# Mutating a minibinder against the DH domain of mouse Rho guanine nucleotide exchange factor 6

Target sequence: YYTVVLQNILDTEKEYAKELQSLLVTYLRPLQSNNNLSTVEFTCLLGNFEEVCTFQQTLCQALEECSKFPENQHKVGGCLLNLMPHFKSMYLAYCANHPSAVNVLTQHSDDLERFMENQGASSPGILILTTSLSKPFMRLEKYVTLLQELERHMEDTHPDHQDILKAIIAFKTLMGQCQDL

Starting binder: LSGGTPAERRRRIRERLRYIRRNARQYIEFLNEEPAQSNPFLMMAVLKLLEGALEEYERVKRMQ

Modelled complex:
């Protein structure tokens, strides 16, 4: 059903945004003031992660507002297309920075492990940091699948159907652009 | 992780956690090298292995 698929998109986006915010507040912000990383090294590790967190919260709000209307008035595709220029610039910047972030993680792995342990991490800190900073890559891959599932449950006559198709194409294009970096 | 005294079981759990940690370090070092740096499909495969390693670590940790 369209409504069930849309609710899954919203719920998983909220969970993803919450995971990113938790990483930022629990580990990355304290790291800036409490570790031996230089300002340059911290900037390489973080990249535009704060922009990603803010944008994903904005996306969650926009999708939730959209879902408050009757189904035949939903503009999920339209909403995504309006946000798409910012979405693309943000993700391209994040993807371009990822090699620098991985380099900092490997160069400072022992110091970061100690820092993470002191912050209360119960799992290996470098593993937490690496997987968490990679979540935007993992999420980008899922948008195409989630939107294709949504489109499969839409009537062809739904006013948002064409915009959903355009959004799927836009995410596929973005994935290709990230892969070419 | 079956059998043995409580002390032997705790030792085997610690050994398993150490193994997971060592393998994860190797995966992270691989991410910082070619070919992972220039091959997005290989990079994604390694990131999925790291995600699995974290999940397994947490699962084994709960056995303590």
């Amino acid at each position: 059903y369209y409504t069930v698929v849309l609710q899954n998109i919203l719920d998983t986006e909220k969970e993803y945004a919450k995971e990113l915010q938790s990483l930022l507040v629990t580990y990355l912000r304290p790291l800036q003031s409490n570790n031996n990383l230089s300002t340059v090294e911290f900037t390489c590790l973080l990249g535009n992660f704060e922009e990603v967190c803010t944008f994903q919260q904005t996306l969650c709000q926009a999708l939730e507002e959209c879902s408050k209307f009757p189904e035949n008035q939903h503009k999920v595709g339209g909403c995504l297309l309006n946000l798409m220029p910012h979405f693309k610039s943000m993700y391209l910047a994040y993807c371009a920075n990822h090699p620098s972030a991985v380099n900092v993680l490997t160069q400072h792995s022992d110091d970061l492990e100690r820092f993470m342990e002191n912050q209360g991490a119960s799992s290996p800190g470098i593993l937490i940091l690496t997987t968490s900073l990679s979540k935007p890559f993992m999420r980008l891959e899922k948008y195409v699948t989630l939107l294709q599932e949504l489109e499969r449950h839409m009537e062809d006559t739904h006013p948002d159907h064409q915009d959903i198709l355009k959004a799927i194409i836009a995410f596929k294009t973005l994935m290709g652009q990230c892969q070419d970096l | 992780l079956s059998g043995g005294t409580p002390a032997e079981r705790r030792r085997r759990i610690r050994e398993r956690l150490r193994y997971i940690r060592r393998n994860a370090r190797q995966y992270i070092e691989f991410l910082n090298e070619e070919p992972a740096q220039s091959n997005p499909f290989l990079m994604m495969a390694v990131l999925k292995l790291l995600e699995g390693a974290l999940e397994e670590y947490e699962r084994v940790k709960r056995m303590q």

All structures and outcomes here were computed, and none of the binding was measured.

## Round 1

The binder received Arg21→Met + Arg25→Ser + Leu47→Ala + Tyr57→Asp. The arginines had formed salt bridges with the target's Glu113 and Asp110, respectively, while Leu47 lay against its Ser134 and Tyr57 against its Ser123 and Pro124.

Predicted binding was much weaker, with no reliable placement of the binder. Losing charge pairs and packing on both helices at once may explain this. The starting design remained the reference.

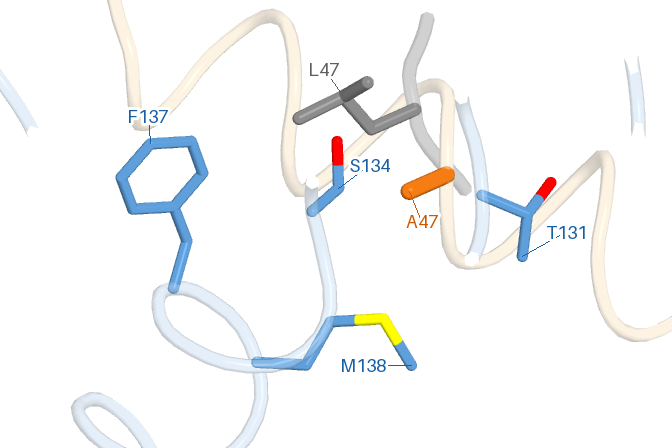
Leu47→Ala near target Ser134, Phe137 and Met138, with the old side chain gray, the new one orange and target residues blue. Only one of the repeated predictions is pictured each time, with dashes for its possible hydrogen bonds; only those that persist from model to model count as bonds in the text.

## Round 2

Arg21→Met + Arg25→Asn + Asn32→Ile + Lys48→Ile replaced the same arginines, along with the binder's partners for target Thr106 (a hydrogen bond from Asn32) and Glu141 (a salt bridge from Lys48).

This variant was predicted to bind far worse. It docked differently, with Ile48 on the target's Pro99 and Val102 and the other new residues making no lasting contact. The lost polar pairs probably helped to orient the binder.

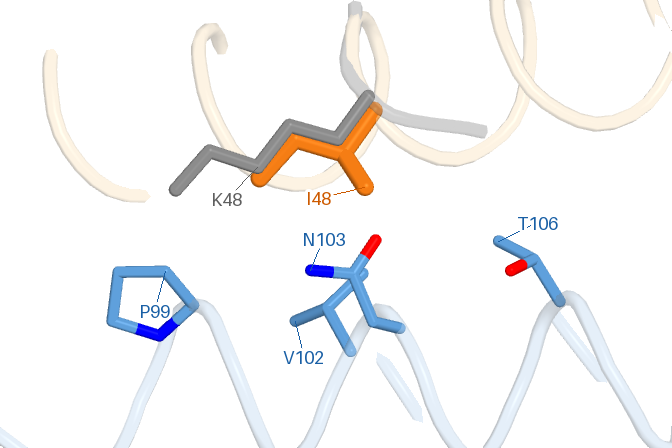
Lys48→Ile by target Pro99 and Val102, with the old binder laid onto the new pose.

## Round 3

Ile28→Ser + Asn32→Lys changed neighbors on the binder's first helix. Ile28 had rested on the target's Ile126 and Thr130, and Asn32 on its Asn103 and Thr106.

Predicted binding fell sharply, and the docking was uncertain. Serine offers little nonpolar surface, and lysine may be too long to reproduce asparagine's hydrogen bond.

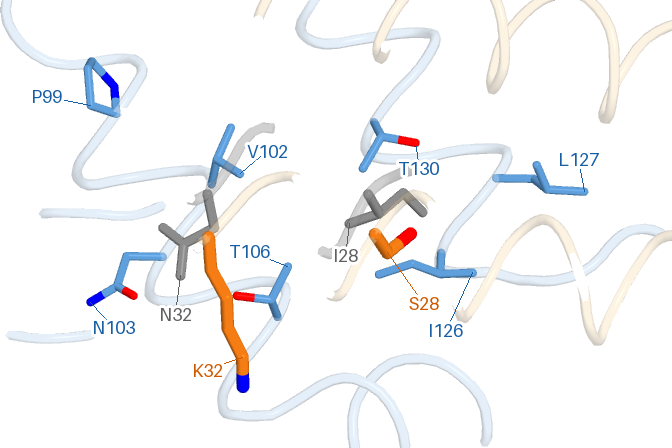
Ile28→Ser and Asn32→Lys with target Asn103, Thr106, Ile126 and Thr130.

## Round 4

Next came Ile28→Leu + Phe41→Met. Binder Ile28 touched the target's Ile126 and Thr130, whereas Phe41 only grazed its Gln179.

The pair was predicted to bind better and became the reference. Leu28 met the target's Leu105, Thr106 and Ile126, while Met41 had no consistent partner. Binder Leu31, Met44 and Lys61 gained contacts with target Val102, Glu141 and Ser122, respectively, though Asn32's hydrogen bond and Leu50's contact with target Leu127 disappeared. Leucine, which branches farther from the backbone, may fit this patch better, but neither mutation was tested alone.

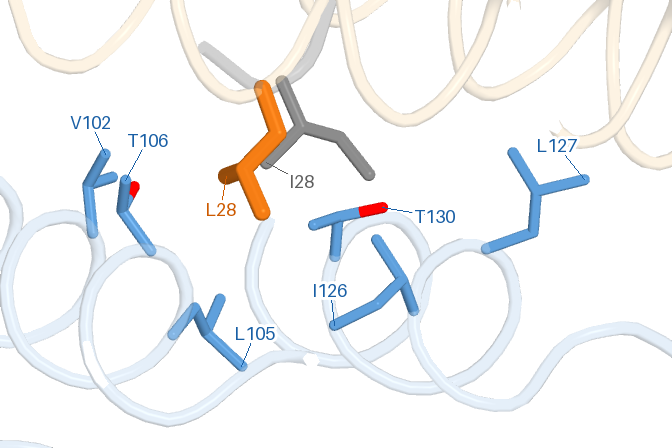
Ile28→Leu among target Leu105, Thr106, Ile126 and Thr130.

## Round 5

In Arg21→Gln + Leu47→Val, the binder's arginine had paired with target Glu113, and its leucine now touched target His98 and Ser134.

Predicted binding was much weaker than for the reference. Gln21 made a hydrogen bond in place of the salt bridge, Val47 kept only Ser134, and binder Met44 lost target Glu141. Valine may be too short to seat the second helix well.

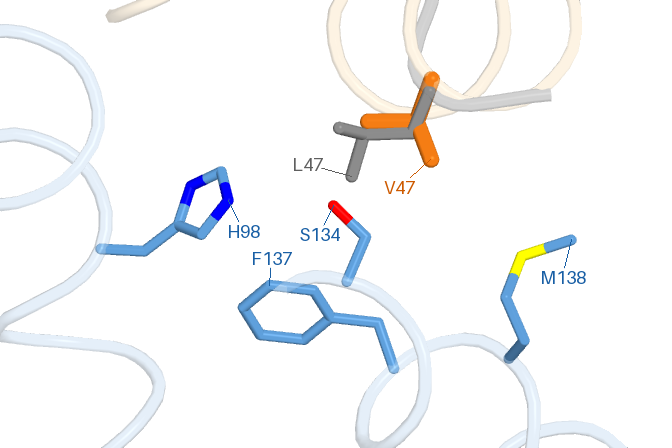
Leu47→Val beside target His98 and Ser134.

## Round 6

Ala24→Val + Asn32→Gln + Pro40→His + Tyr57→Asn altered binder residues that touched, in order, the target's Leu127, its Val102–Thr106 stretch, Gln179 and Ser123–Pro124.

The combination was predicted to bind much worse, and no dependable complex emerged. Crowding at 24 or the loss of the ring at 57 could have contributed.

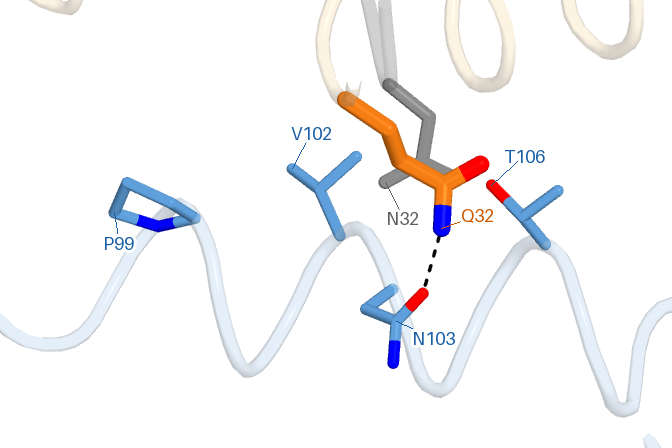
Asn32→Gln near target Val102, Asn103 and Thr106.

## Round 7

Leu28→Ser + Glu58→Asn replaced the binder leucine lying on target Leu105, Thr106 and Ile126, plus a glutamate that brushed target Ser123.

Predicted binding dropped steeply, leaving the binder's position unclear. Since Glu58 was peripheral, lost hydrophobic packing at 28 seems the likelier cause.

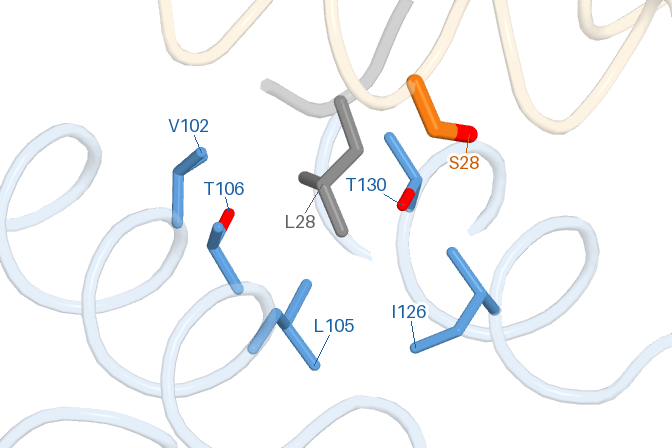
Leu28→Ser facing target Leu105, Thr106 and Ile126.

## Round 8

Arg21→Val + Tyr57→Met changed the binder residues flanking target Pro124. Arg21 also reached the target's Glu113, and Tyr57 its Ser123.

The result was far weaker predicted binding, without a trustworthy pose. Valine lacks arginine's reach, and flexible methionine may substitute poorly for a flat ring against proline.

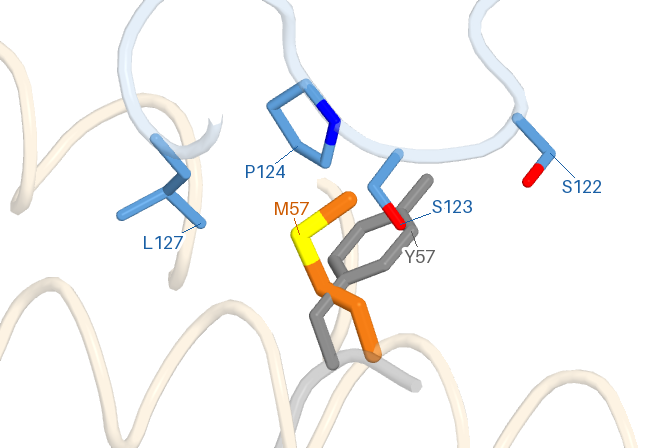
Tyr57→Met by target Ser123 and Pro124, with the variant laid onto the earlier pose.

## Round 9

This round tried Arg21→Lys + Leu31→Lys + Leu50→Phe + Tyr57→His. The original binder residues contacted target Glu113 and Pro124, Val102, Thr130, and Ser123 and Pro124, respectively.

It was predicted to bind far worse and could not be placed with confidence. A charge beside nonpolar Val102 or extra bulk at 50 might be responsible, but the effects cannot be separated.

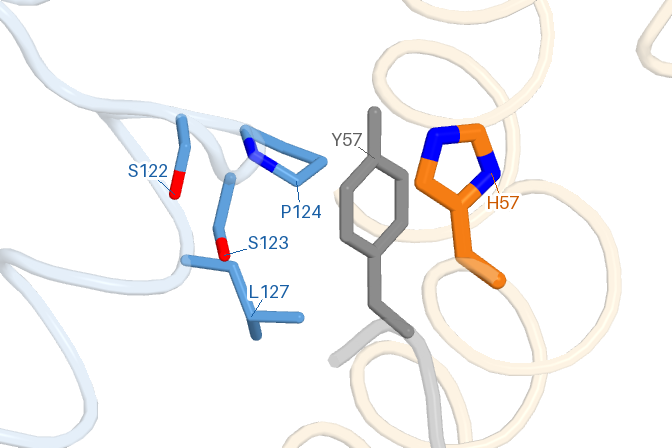
Tyr57→His near target Ser123 and Pro124.

## Round 10

Arg21→Leu + Leu28→Phe replaced the binder's salt bridge to target Glu113 and its leucine against target Leu105, Thr106 and Ile126.

Predicted binding weakened greatly, with no settled docking. Both new side chains are hydrophobic, so that property alone was not enough; phenylalanine may be too bulky here.

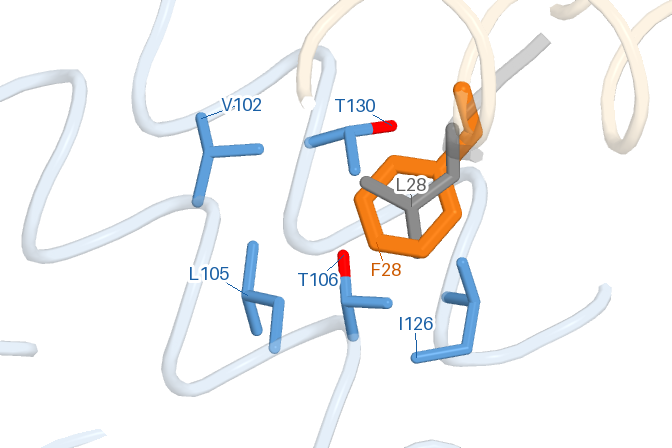
Leu28→Phe with target Leu105, Thr106 and Ile126.

## Round 11

The mutations were Asn32→Gln + Gln37→Glu + Pro40→His + Lys61→Ser. Binder Asn32 lay on target Val102, Asn103 and Thr106, Gln37 skimmed Pro99 and Val102, Pro40 touched Gln179, and Lys61 hydrogen-bonded to the Ser122 backbone.

The variant was predicted to bind much worse, and its pose was unreliable. Gln32 and His40 also appeared in round 6, which makes them suspects without convicting either.

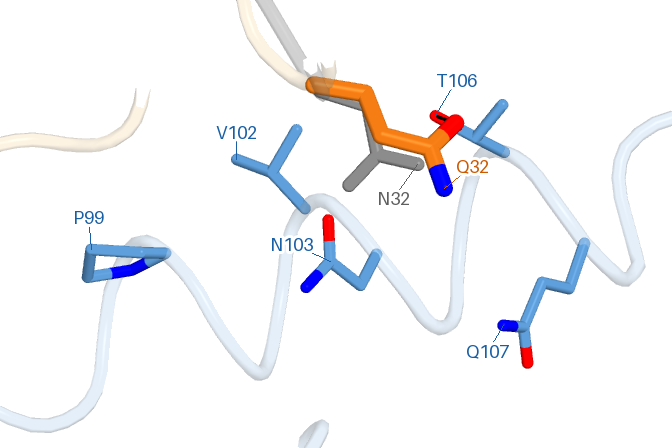
Asn32→Gln beside target Asn103, Thr106 and Gln107.

## Round 12

Leu28→Gln + Glu58→Ile revisited the binder's contact with target Leu105, Thr106 and Ile126, and its glancing one with Ser123.

Predicted binding was far weaker, with no convincing complex. Glutamine is close to leucine in size, but burying its amide against nonpolar side chains is probably costly.

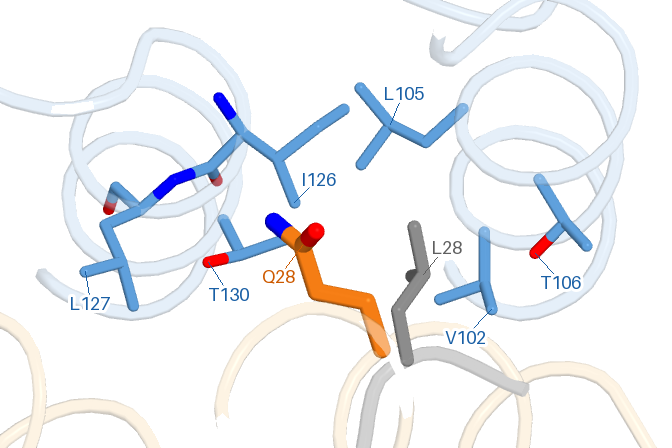
Leu28→Gln near target Leu105 and Ile126, with the variant laid onto the earlier pose.

## Round 13

Arg25→His + Leu28→Thr changed the same binder leucine and an arginine that bridged to target Asp110 and Glu113.

This design was predicted to bind worse, though less drastically than earlier losers. His25 hydrogen-bonded to Glu113 and touched target Ile126, while Thr28 met Ile126 and Thr130. On the second helix, binder Met44 and Lys48 lost target Glu141, and Leu47 lost His98. The shorter side chains may have shifted the whole binder.

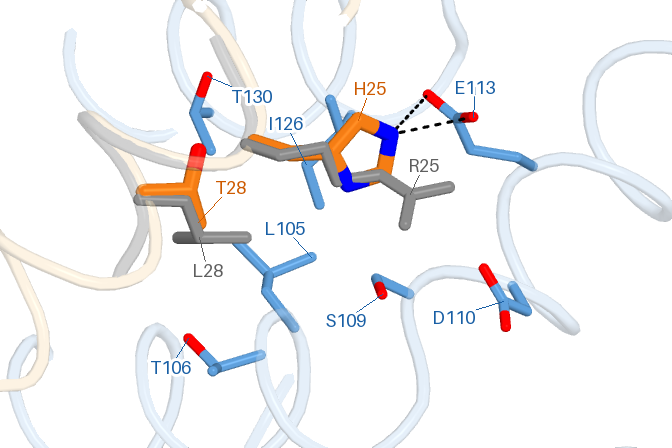
Arg25→His and Leu28→Thr with target Asp110, Glu113, Ile126 and Thr130.

## Round 14

In Ile20→Leu + Leu31→Lys, binder Ile20 had been at the fringe of target Leu127, and Leu31 against target Val102.

Predicted binding was much weaker and the docking ambiguous. As the change at 20 was conservative, this adds to round 9's hint that lysine suits position 31 poorly.

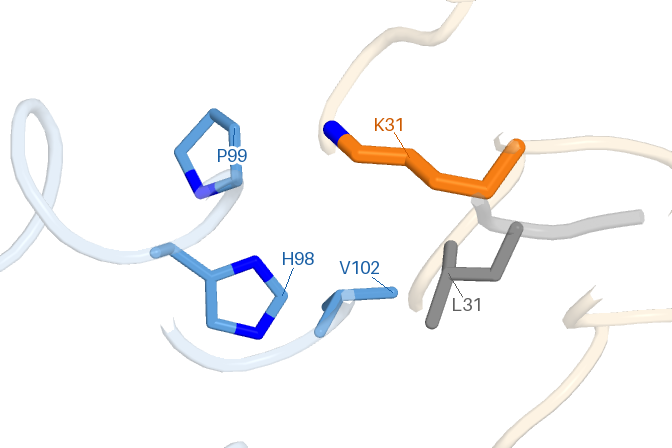
Leu31→Lys by target Val102, with the variant laid onto the earlier pose.

## Round 15

Ala24→Ile + Leu28→Ile + Asn32→Gln + Gly52→Ala changed the binder's first-helix contacts with target Leu127, Ile126 and the Val102–Thr106 stretch, plus a glycine with no regular partner.

The binder was predicted to bind far worse. It adopted another pose, in which none of the new residues held on to the target. Ile28 had been compatible with the original pose, so added bulk at 24 or 32 seems more suspect.

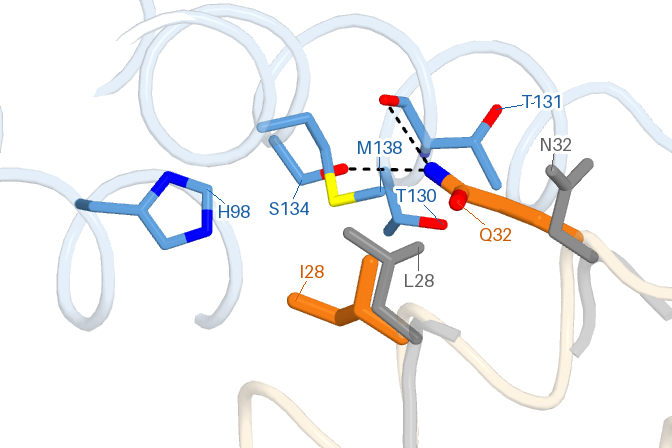
Asn32→Gln and Leu28→Ile near target His98, Thr130 and Ser134, with the old binder laid onto the new pose.

## Round 16

Arg21→Lys + Asn23→Lys + Pro40→Arg + Ala53→Leu came next. Binder Arg21 contacted target Glu113 and Pro124, Asn23 had no lasting partner, Pro40 touched target Gln179, and Ala53 touched Leu127.

Predicted binding was stronger, making this the reference. Arg40 lay against the target's Cys95, Cys178 and Gln179 and hydrogen-bonded to the Cys178 backbone. Leu53 stayed on Leu127, Lys23 remained free, and Lys21 kept Pro124 without the salt bridge, which was therefore dispensable here.

Binder Arg25 and Asn32 gained hydrogen bonds to target Ser109 and Asn103, and Gln37 settled on Pro99, while Leu31 eased off Val102. Arginine's reach and leucine's larger nonpolar surface plausibly helped, though neither was isolated.

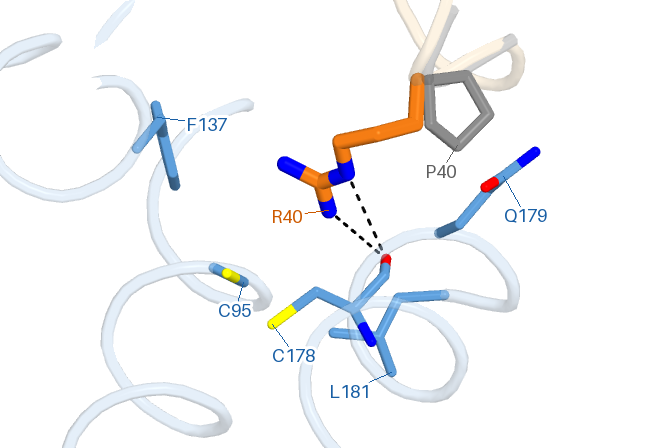
Pro40→Arg among target Cys95, Cys178 and Gln179.

## Round 17

Gln37→Val + Glu51→Gln changed a binder loop residue on target Pro99 and a glutamate lying on target Thr131 and Met138.

Against the updated reference, predicted binding was much weaker. Val37 kept Pro99, and Gln51 kept Thr131 but lost Met138. So small a change in contacts does not explain the drop.

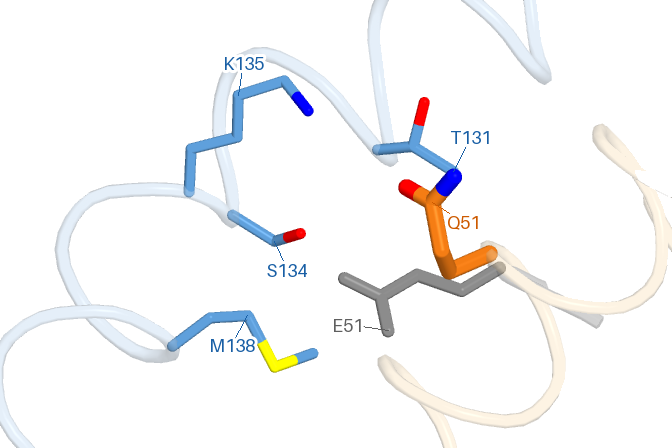
Glu51→Gln near target Thr131, Lys135 and Met138.

## Round 18

Leu28→Met + Leu31→Val replaced binder leucines that sat on target Leu105, Thr106 and Ile126 and just reached Val102, respectively.

The pair was predicted to bind far worse. Met28 added target Thr130 and Val31 rested on Val102, but binder Asn32 lost Val102, and Met43 and Met44 lost target Phe137 and Glu141. Local gains may have come at the expense of the second helix's fit.

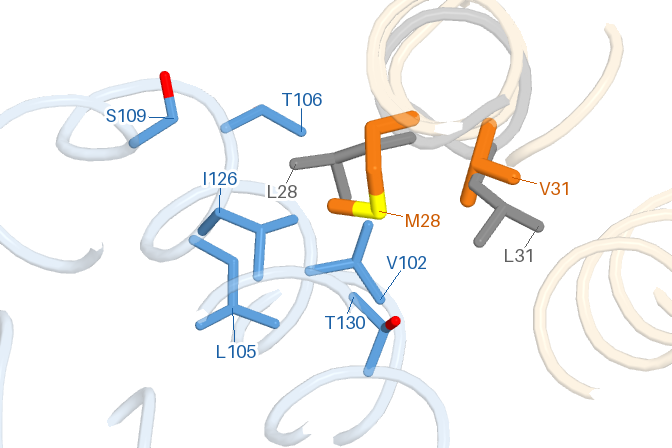
Leu28→Met and Leu31→Val with target Val102, Leu105, Ile126 and Thr130.

## What this target wants

The best design came from round 16 and carried Arg21→Lys + Asn23→Lys + Ile28→Leu + Pro40→Arg + Phe41→Met + Ala53→Leu. It was predicted to bind far better than the start, with a confidently modelled interface.

Final binder: LSGGTPAERRRRIRERLRYIKRKARQYLEFLNEEPAQSNRMLMMAVLKLLEGLLEEYERVKRMQ

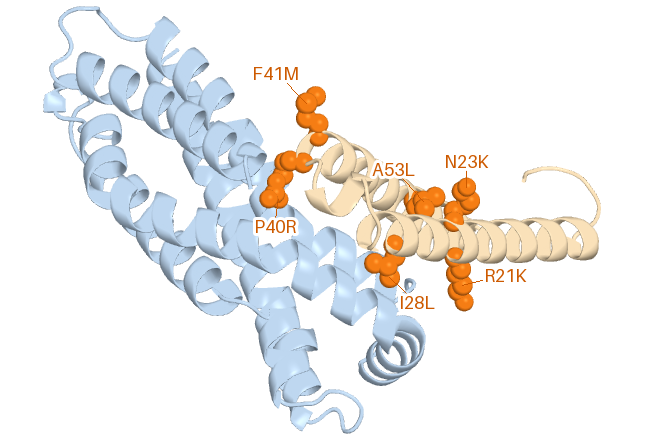
The final complex, with the target pale blue, the binder pale orange and side chains that differ from the start as orange spheres.

On the binder's first helix, the predictions favor leucine at 28 against target Leu105, Thr106 and Ile126. Around it they favor a small Ala24 by target Leu127, Arg25 for Ser109 and Asp110, and Asn32 for Asn103. Position 21 suits a long, basic side chain beside target Pro124.

On the second helix, they favor Arg40 reaching the target's Cys178 backbone, and nonpolar Met43, Met44 and Leu47 around its Phe137. Binder Lys48 pairs with target Glu141, Glu51 lies on Thr131 and Met138, leucines at 50, 53 and 54 cover Leu127, and Tyr57 rests on Ser123 and Pro124.

The predictions discourage polar, aromatic or methionine replacements at binder position 28, lysine at 31, longer side chains at 24 and 32, shorter ones at 25 and 47, and giving up Tyr57. Every mutation was tested in combination, so these single-position preferences remain inferences.